A nanobody against an acidic patch on an AsnC family regulator

An aspartate sits among other acidic residues on a helix of an AsnC family transcriptional regulator from Sinobacterium. That helix, with the loop and strand that follow, forms the site for a nanobody. All structures and outcomes described here are computed for the interface, not measured.

Target sequence, possibly a single domain: MSINSRLLVLLQQNSRATVTELASQLGVSRITVKEHMQRLEKEAIASYTVKLKDEITAQQVRALVLIAVDQGMMKQLSSQLRGIHSVVALHSISGEYDYAATLCADNTALLDQDIDRISETEGVLRTMTSVILSTKFSR

Starting nanobody: QVQLQESGGGLVQAGGSLRLSCKASGIIFSEFGMTWYRQAPGKERELVALIRRKGSTSTVDSVKGRFTISRDNVQNTVYLEMNNLKPEDTAVYYCNARNARRGLQYWGQGTQVTVSS

The two are predicted to dock like this:
């Protein structure tokens, strides 16, 4: 594996690892690590973020919402849905529906409010909602 | 039995005004968003204006400032006030009721609007 690939793996395991620790693990100088990190941050790393503990997120609720859209309105729809806070992902899909949205809200009342906002967005013809009861795994 | 009954269409000179009405029966009107569409000969049906359950509206650019959509939840009626009409507004106008969360959609039979120059 290249130094860039190995460095990326180490940062994905612990993004707070020090330059000194990374250099030791990679068998290179601290200057080499800094150069490769700078390259990765320019070319491959979009952002750094945090993953919250389960007890912080335990009461959050998630749903999949399938959305059928008037074809003349499809470009406008993604822009409008981006403004709905609970929508954490939006996918164009094939088949009977045109989009699939993943929603995450602090409680079911907030989830319901944002599902309703989706349903009343200009161009939305039909929605089908499945509340996620549990996540069996994620990679 | 769901029915959407459009009225108020007709022949009008350019620059004139018309008010379309669509009375709904057989639905809980307050639970539906209401939309006016139009279809000119040889063209695809297009959205003209919509009004949501809670009263907010959206109107396409070609009629913005000239057409106003409104609803009366007591009379179960949606209106399209059309001012400064142009020959390109000539079309069959259709009323549509939609509740996307329940997957329900109903259409009226349409009313002809003809704008002469």
């Amino acid at each position: 594996m290249s130094i860039n690939s190995r460095l990326l793996v180490l940062l994905q395991q612990n993004s707070r690892a020090t330059v000194t620790e990374l250099a030791s693990q990679l068998g290179v100088s601290r200057i080499t690590v800094k150069e490769h990190m700078q390259r990765l941050e320019k070319e491959a790393i979009a952002s750094y973020t945090v993953k919250l503990k389960d007890e912080i997120t335990a009461q959050q609720v998630r749903a999949l919402v399938l959305i059928a859209v008037d074809q003349g309105m499809m470009k406008q729809l993604s822009s409008q849905l981006r403004g709905i806070h609970s929508v954490v992902a939006l996918h164009s899909i094939s088949g009977e529906y045109d989009y699939a949205a993943t929603l995450c809200a602090d409680n079911t009342a907030l989830l319901d409010q944002d599902i309703d906002r989706i349903s009343e967005t200009e161009g939305v013809l039909r929605t089908m909602t499945s509340v996620i009861l549990s996540t069996k795994f994620s990679r | 039995q769901v029915q959407l009954q459009e009225s108020g269409g007709g022949l009008v000179q350019a620059g004139g005004s018309l008010r379309l009405s669509c009375k709904a029966s057989g639905i809980i009107f307050s639970e539906f968003g209401m939309t006016w569409y139009r279809q000119a000969p040889g063209k695809e049906r297009e959205l003209v204006a919509l009004i949501r359950r809670k009263g907010s509206t959206s109107t396409v650019d070609s009629v913005k400032g000239r057409f106003t959509i409104s609803r009366d939840n007591v009379q179960n009626t949606v209106y399209l006030e059309m001012n400064n009409l142009k020959p390109e507004d000539t079309a069959v106008y259709y009323c549509n009721a939609r509740n996307a969360r329940r997957g329900l959609q109903y259409w009226g039979q349409g009313t002809q609007v003809t704008v002469s120059s």

Numbering is sequential along each chain, without an antibody scheme. The aspartate is target D116, flanked by D112 and E120. In the starting nanobody, R53 of CDR2 forms salt bridges with target D116 and E120, and R101 of CDR3 with target D112 and D116. Each variant makes substitutions in the template, the best nanobody so far.

The first variant changes R to K at position 98 and Q to N at position 105, both in CDR3, and is favored by the calculation. Where the arginine rested against target L125, the lysine hydrogen bonds to the backbone of target T121 and V124, perhaps because its compact ammonium group fits among the carbonyls. Position 105 only grazes target L125 either way. Nanobody R101 gains a hydrogen bond to the target D112 backbone, while R52 and S58 lose theirs to target E120 and E122. Neither substitution is tested alone, and both enter the template.

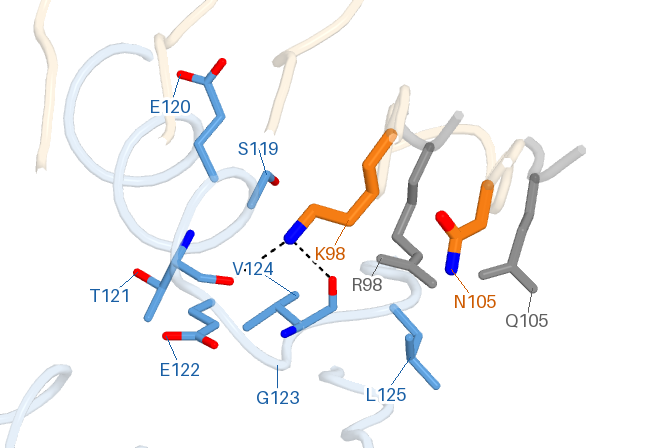
R to K at 98 and Q to N at 105 near target T121, V124 and L125, with old side chains gray, new ones orange and target residues blue. Dashes in these pictures mark polar contacts in a single prediction; some don't hold up in repeat predictions, and the text doesn't count them.

Changing R to A at position 52 and G to L at position 103 is predicted to be strongly deleterious. No reliable binding arrangement emerges. Alanine may forfeit the arginine's packing on target E120, and leucine may crowd target L125 and R126, which the CDR3 glycine just brushes.

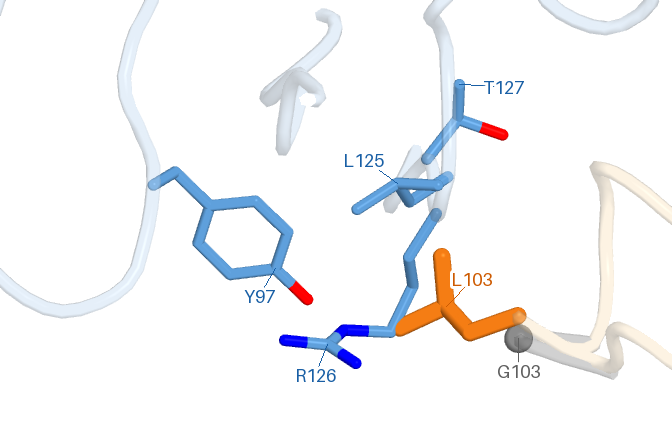
G to L at 103, overlaid on the template pose, near target L125 and R126.

With G to L at position 33 and R to I at position 53, the nanobody is expected to be a stronger binder. The leucine, in CDR1, packs on target E120, which glycine scarcely reached. The isoleucine gives up the salt bridges to target D116 and E120 but keeps the main-chain hydrogen bond to E120, and nanobody K98 adds a bond to the target S119 backbone. Closer packing may outweigh the lost charge pairs, though the substitutions cannot be credited separately. Both are kept.

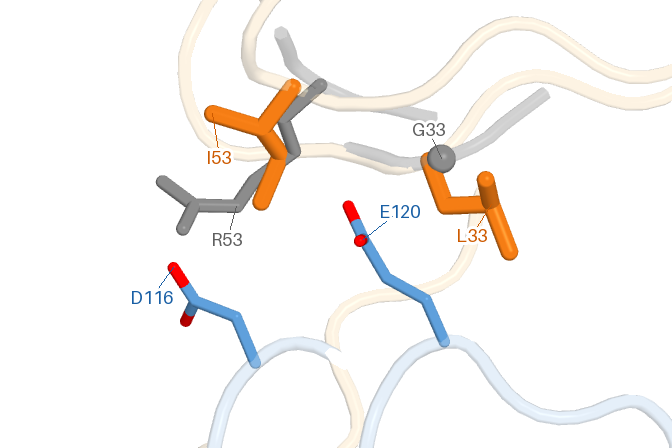
G to L at 33 and R to I at 53 beside target D116 and E120.

The calculation heavily disfavors L to R at position 33 with G to K at position 103. The complex cannot be modelled with confidence. Although arginine could in principle pair with target E120, it may fit worse than leucine, and lysine brings bulk and positive charge near target R126.

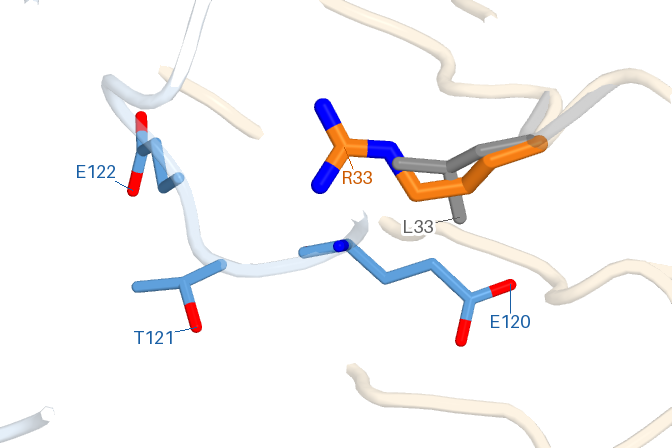
L to R at 33, overlaid on the template pose, near target E120 and E122.

A variant with L to G at position 33 and R to Y at position 52 is expected to be a much weaker binder. Its placement is uncertain. Both original side chains pack on target E120; glycine removes one, and tyrosine replaces the other with a rigid, uncharged ring.

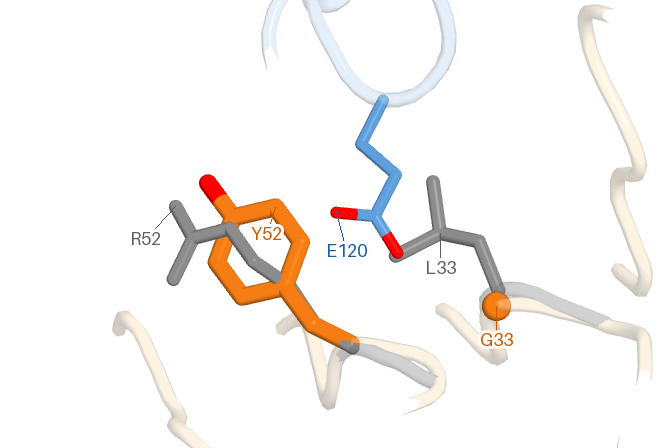
L to G at 33 and R to Y at 52, overlaid on the template pose, beside target E120.

On its own, G to W at position 103 is strongly disfavored. Tryptophan packs on target Y97 and R126 and hydrogen bonds to the target T127 backbone, far more than glycine does. However, nanobody K98 loses its bonds to target S119 and T121, and R101 its bond to the target D112 backbone. The large ring seems to gain its contacts by displacing the rest of CDR3.

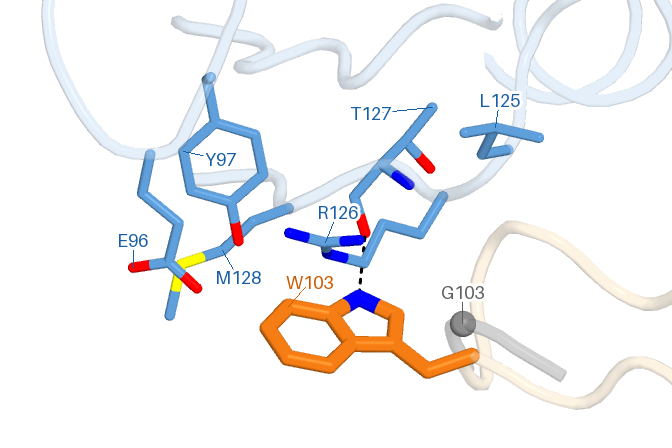
G to W at 103 near target Y97, R126 and T127.

Substituting A to M at position 100 and G to M at position 103 is predicted to be highly deleterious. No dependable pose is found. The alanine lies against target S119 and R126, its backbone hydrogen bonded to that of target T127. Longer side chains at either position could push these backbones apart.

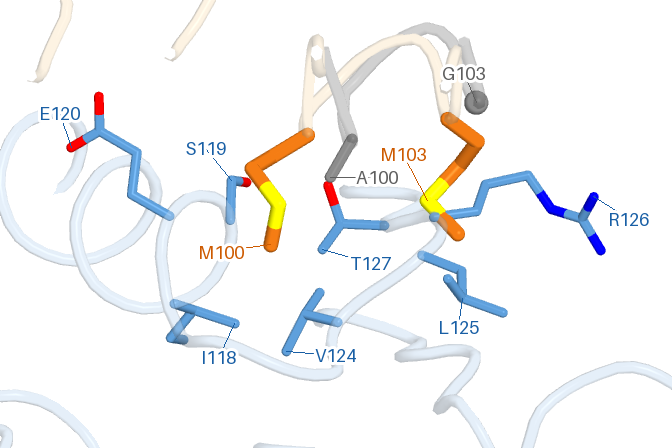
A to M at 100 and G to M at 103, overlaid on the template pose, near target S119, R126 and T127.

Much weaker binding is expected from I to L at position 53 with A to L at position 100. The model leaves the docking unresolved. The first substitution is conservative and need not disturb the main-chain bond to target E120, so crowding near target S119 by the second is the likelier cause.

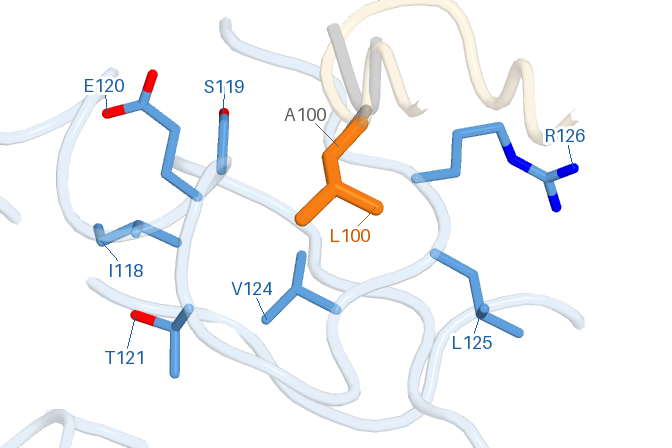
A to L at 100, overlaid on the template pose, near target S119 and R126.

The pairing of R to T at position 52 and K to R at position 98 is sharply disfavored. The resulting complex is in doubt. Threonine may be too short to pack on target E120, and the restored arginine may miss lysine's bonds to the backbone of target S119, T121 and V124.

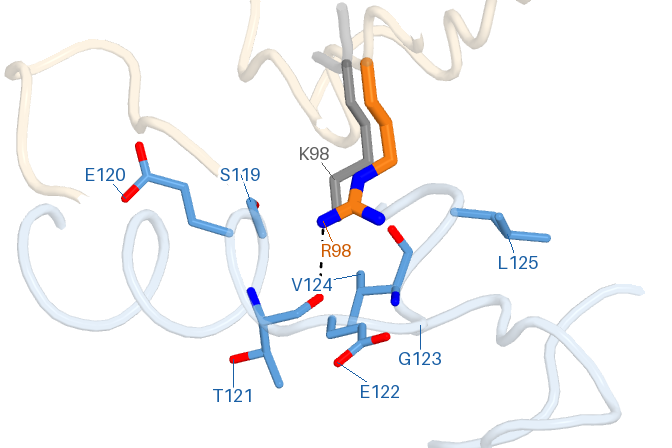
K to R at 98 near target S119, T121 and V124.

For L to Q at position 33 with R to S at position 101, the predicted effect is severely deleterious. No convincing interface forms. Serine cannot replace the arginine's salt bridges to target D112 and D116 and is probably too short to reach target I115, while glutamine puts a polar group where leucine packed on target E120.

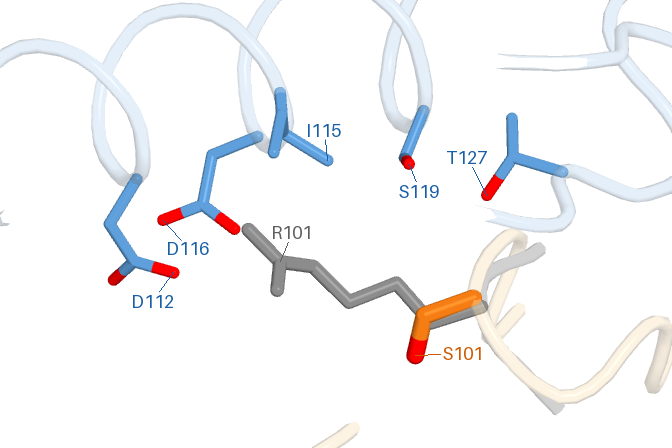
R to S at 101, overlaid on the template pose, near target D112, I115 and D116.

The single substitution K to R at position 54, in CDR2, is predicted to be beneficial. Lysine makes only glancing contact with target D116, whereas arginine forms salt bridges with target D112 and D116 and packs on target Q113. Its longer reach and broad guanidinium group plausibly let it span the carboxylates. Neighboring I53 of the nanobody now packs on target D116 too. This variant becomes the template.

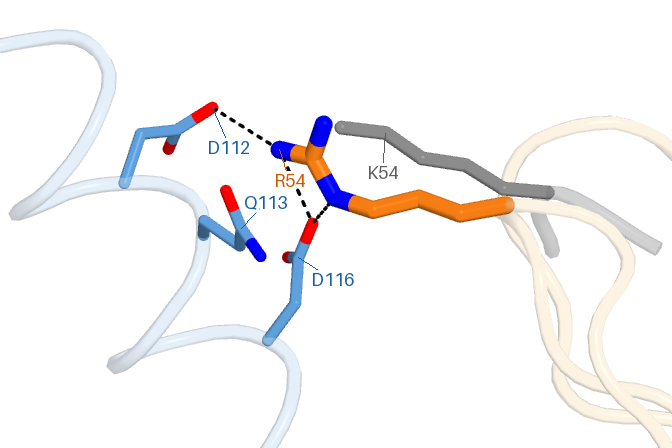
K to R at 54 beside target D112, Q113 and D116.

A variant combining R to N at position 54 and A to L at position 100 is expected to bind far more weakly. Its orientation cannot be trusted. Neutral asparagine cannot form the salt bridges with target D112 and D116, and leucine again adds bulk beside target S119.

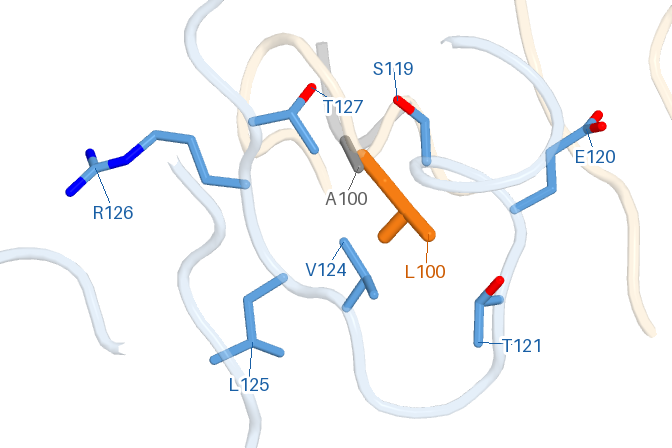
A to L at 100, overlaid on the template pose, near target S119, R126 and T127.

The calculation strongly disfavors R to N at position 54 together with R to V at position 101. It settles on no clear complex. Removing these arginines presumably leaves target D112 and D116 without charged partners.

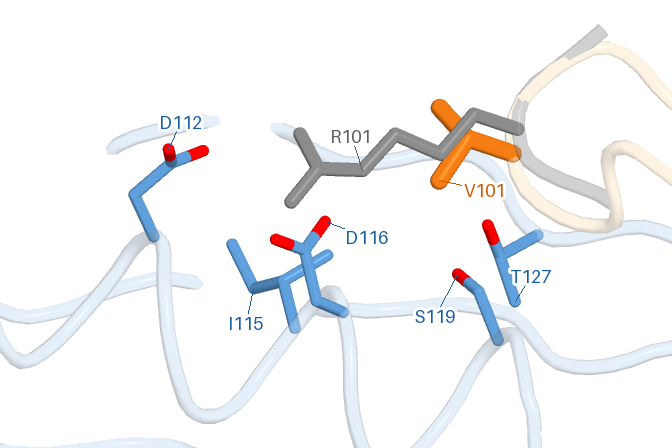
R to V at 101, overlaid on the template pose, near target D112, I115 and D116.

Changing K to I at position 98 and A to G at position 100 is predicted to be very deleterious. The binding mode is again uncertain. The isoleucine side chain cannot hydrogen bond to the target backbone, and glycine loses the methyl group lying against target S119 and R126 and may loosen CDR3.

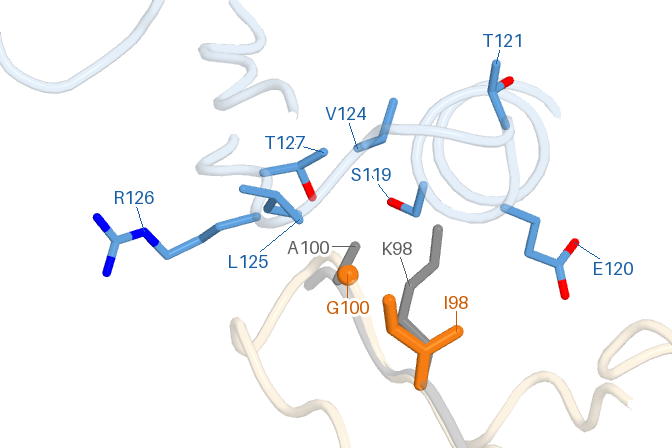
K to I at 98 and A to G at 100, overlaid on the template pose, near target S119, T121 and V124.

With I to H at position 53 and A to L at position 100, a far weaker binder is expected. No credible pose results. Histidine may pack less well on target D116, but leucine at 100 has now fared badly with every partner substitution, which suggests a shared steric problem.

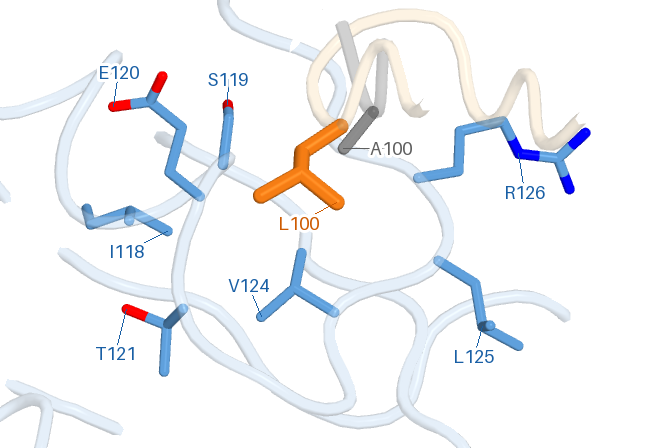
A to L at 100, overlaid on the template pose, near target S119 and R126.

The best design is the template carrying L33, I53, R54, K98 and N105. Its interface is modelled confidently, and it is predicted to be a much stronger binder than the starting nanobody.

Final nanobody: QVQLQESGGGLVQAGGSLRLSCKASGIIFSEFLMTWYRQAPGKERELVALIRIRGSTSTVDSVKGRFTISRDNVQNTVYLEMNNLKPEDTAVYYCNAKNARRGLNYWGQGTQVTVSS

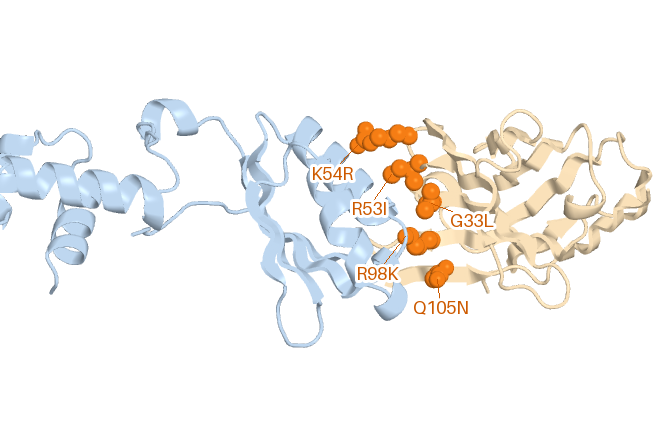
The final complex, with the target pale blue, the nanobody pale orange and side chains that differ from the start as orange spheres.

For this target, the predictions favor arginines at nanobody positions 54 and 101 to engage target D112 and D116, and lysine at 98 to hydrogen bond to the backbone of target S119, T121 and V124. Around target E120 they favor packing by nanobody L33, R52 and I53. They also favor alanine at 100, where the nanobody backbone meets target T127, and glycine at 103. They disfavor bulk at those two positions, loss of the arginines, and extra contacts that cost existing backbone hydrogen bonds. Only the preferences at 54 and 103 rest on single substitutions; the others are inferred from paired ones.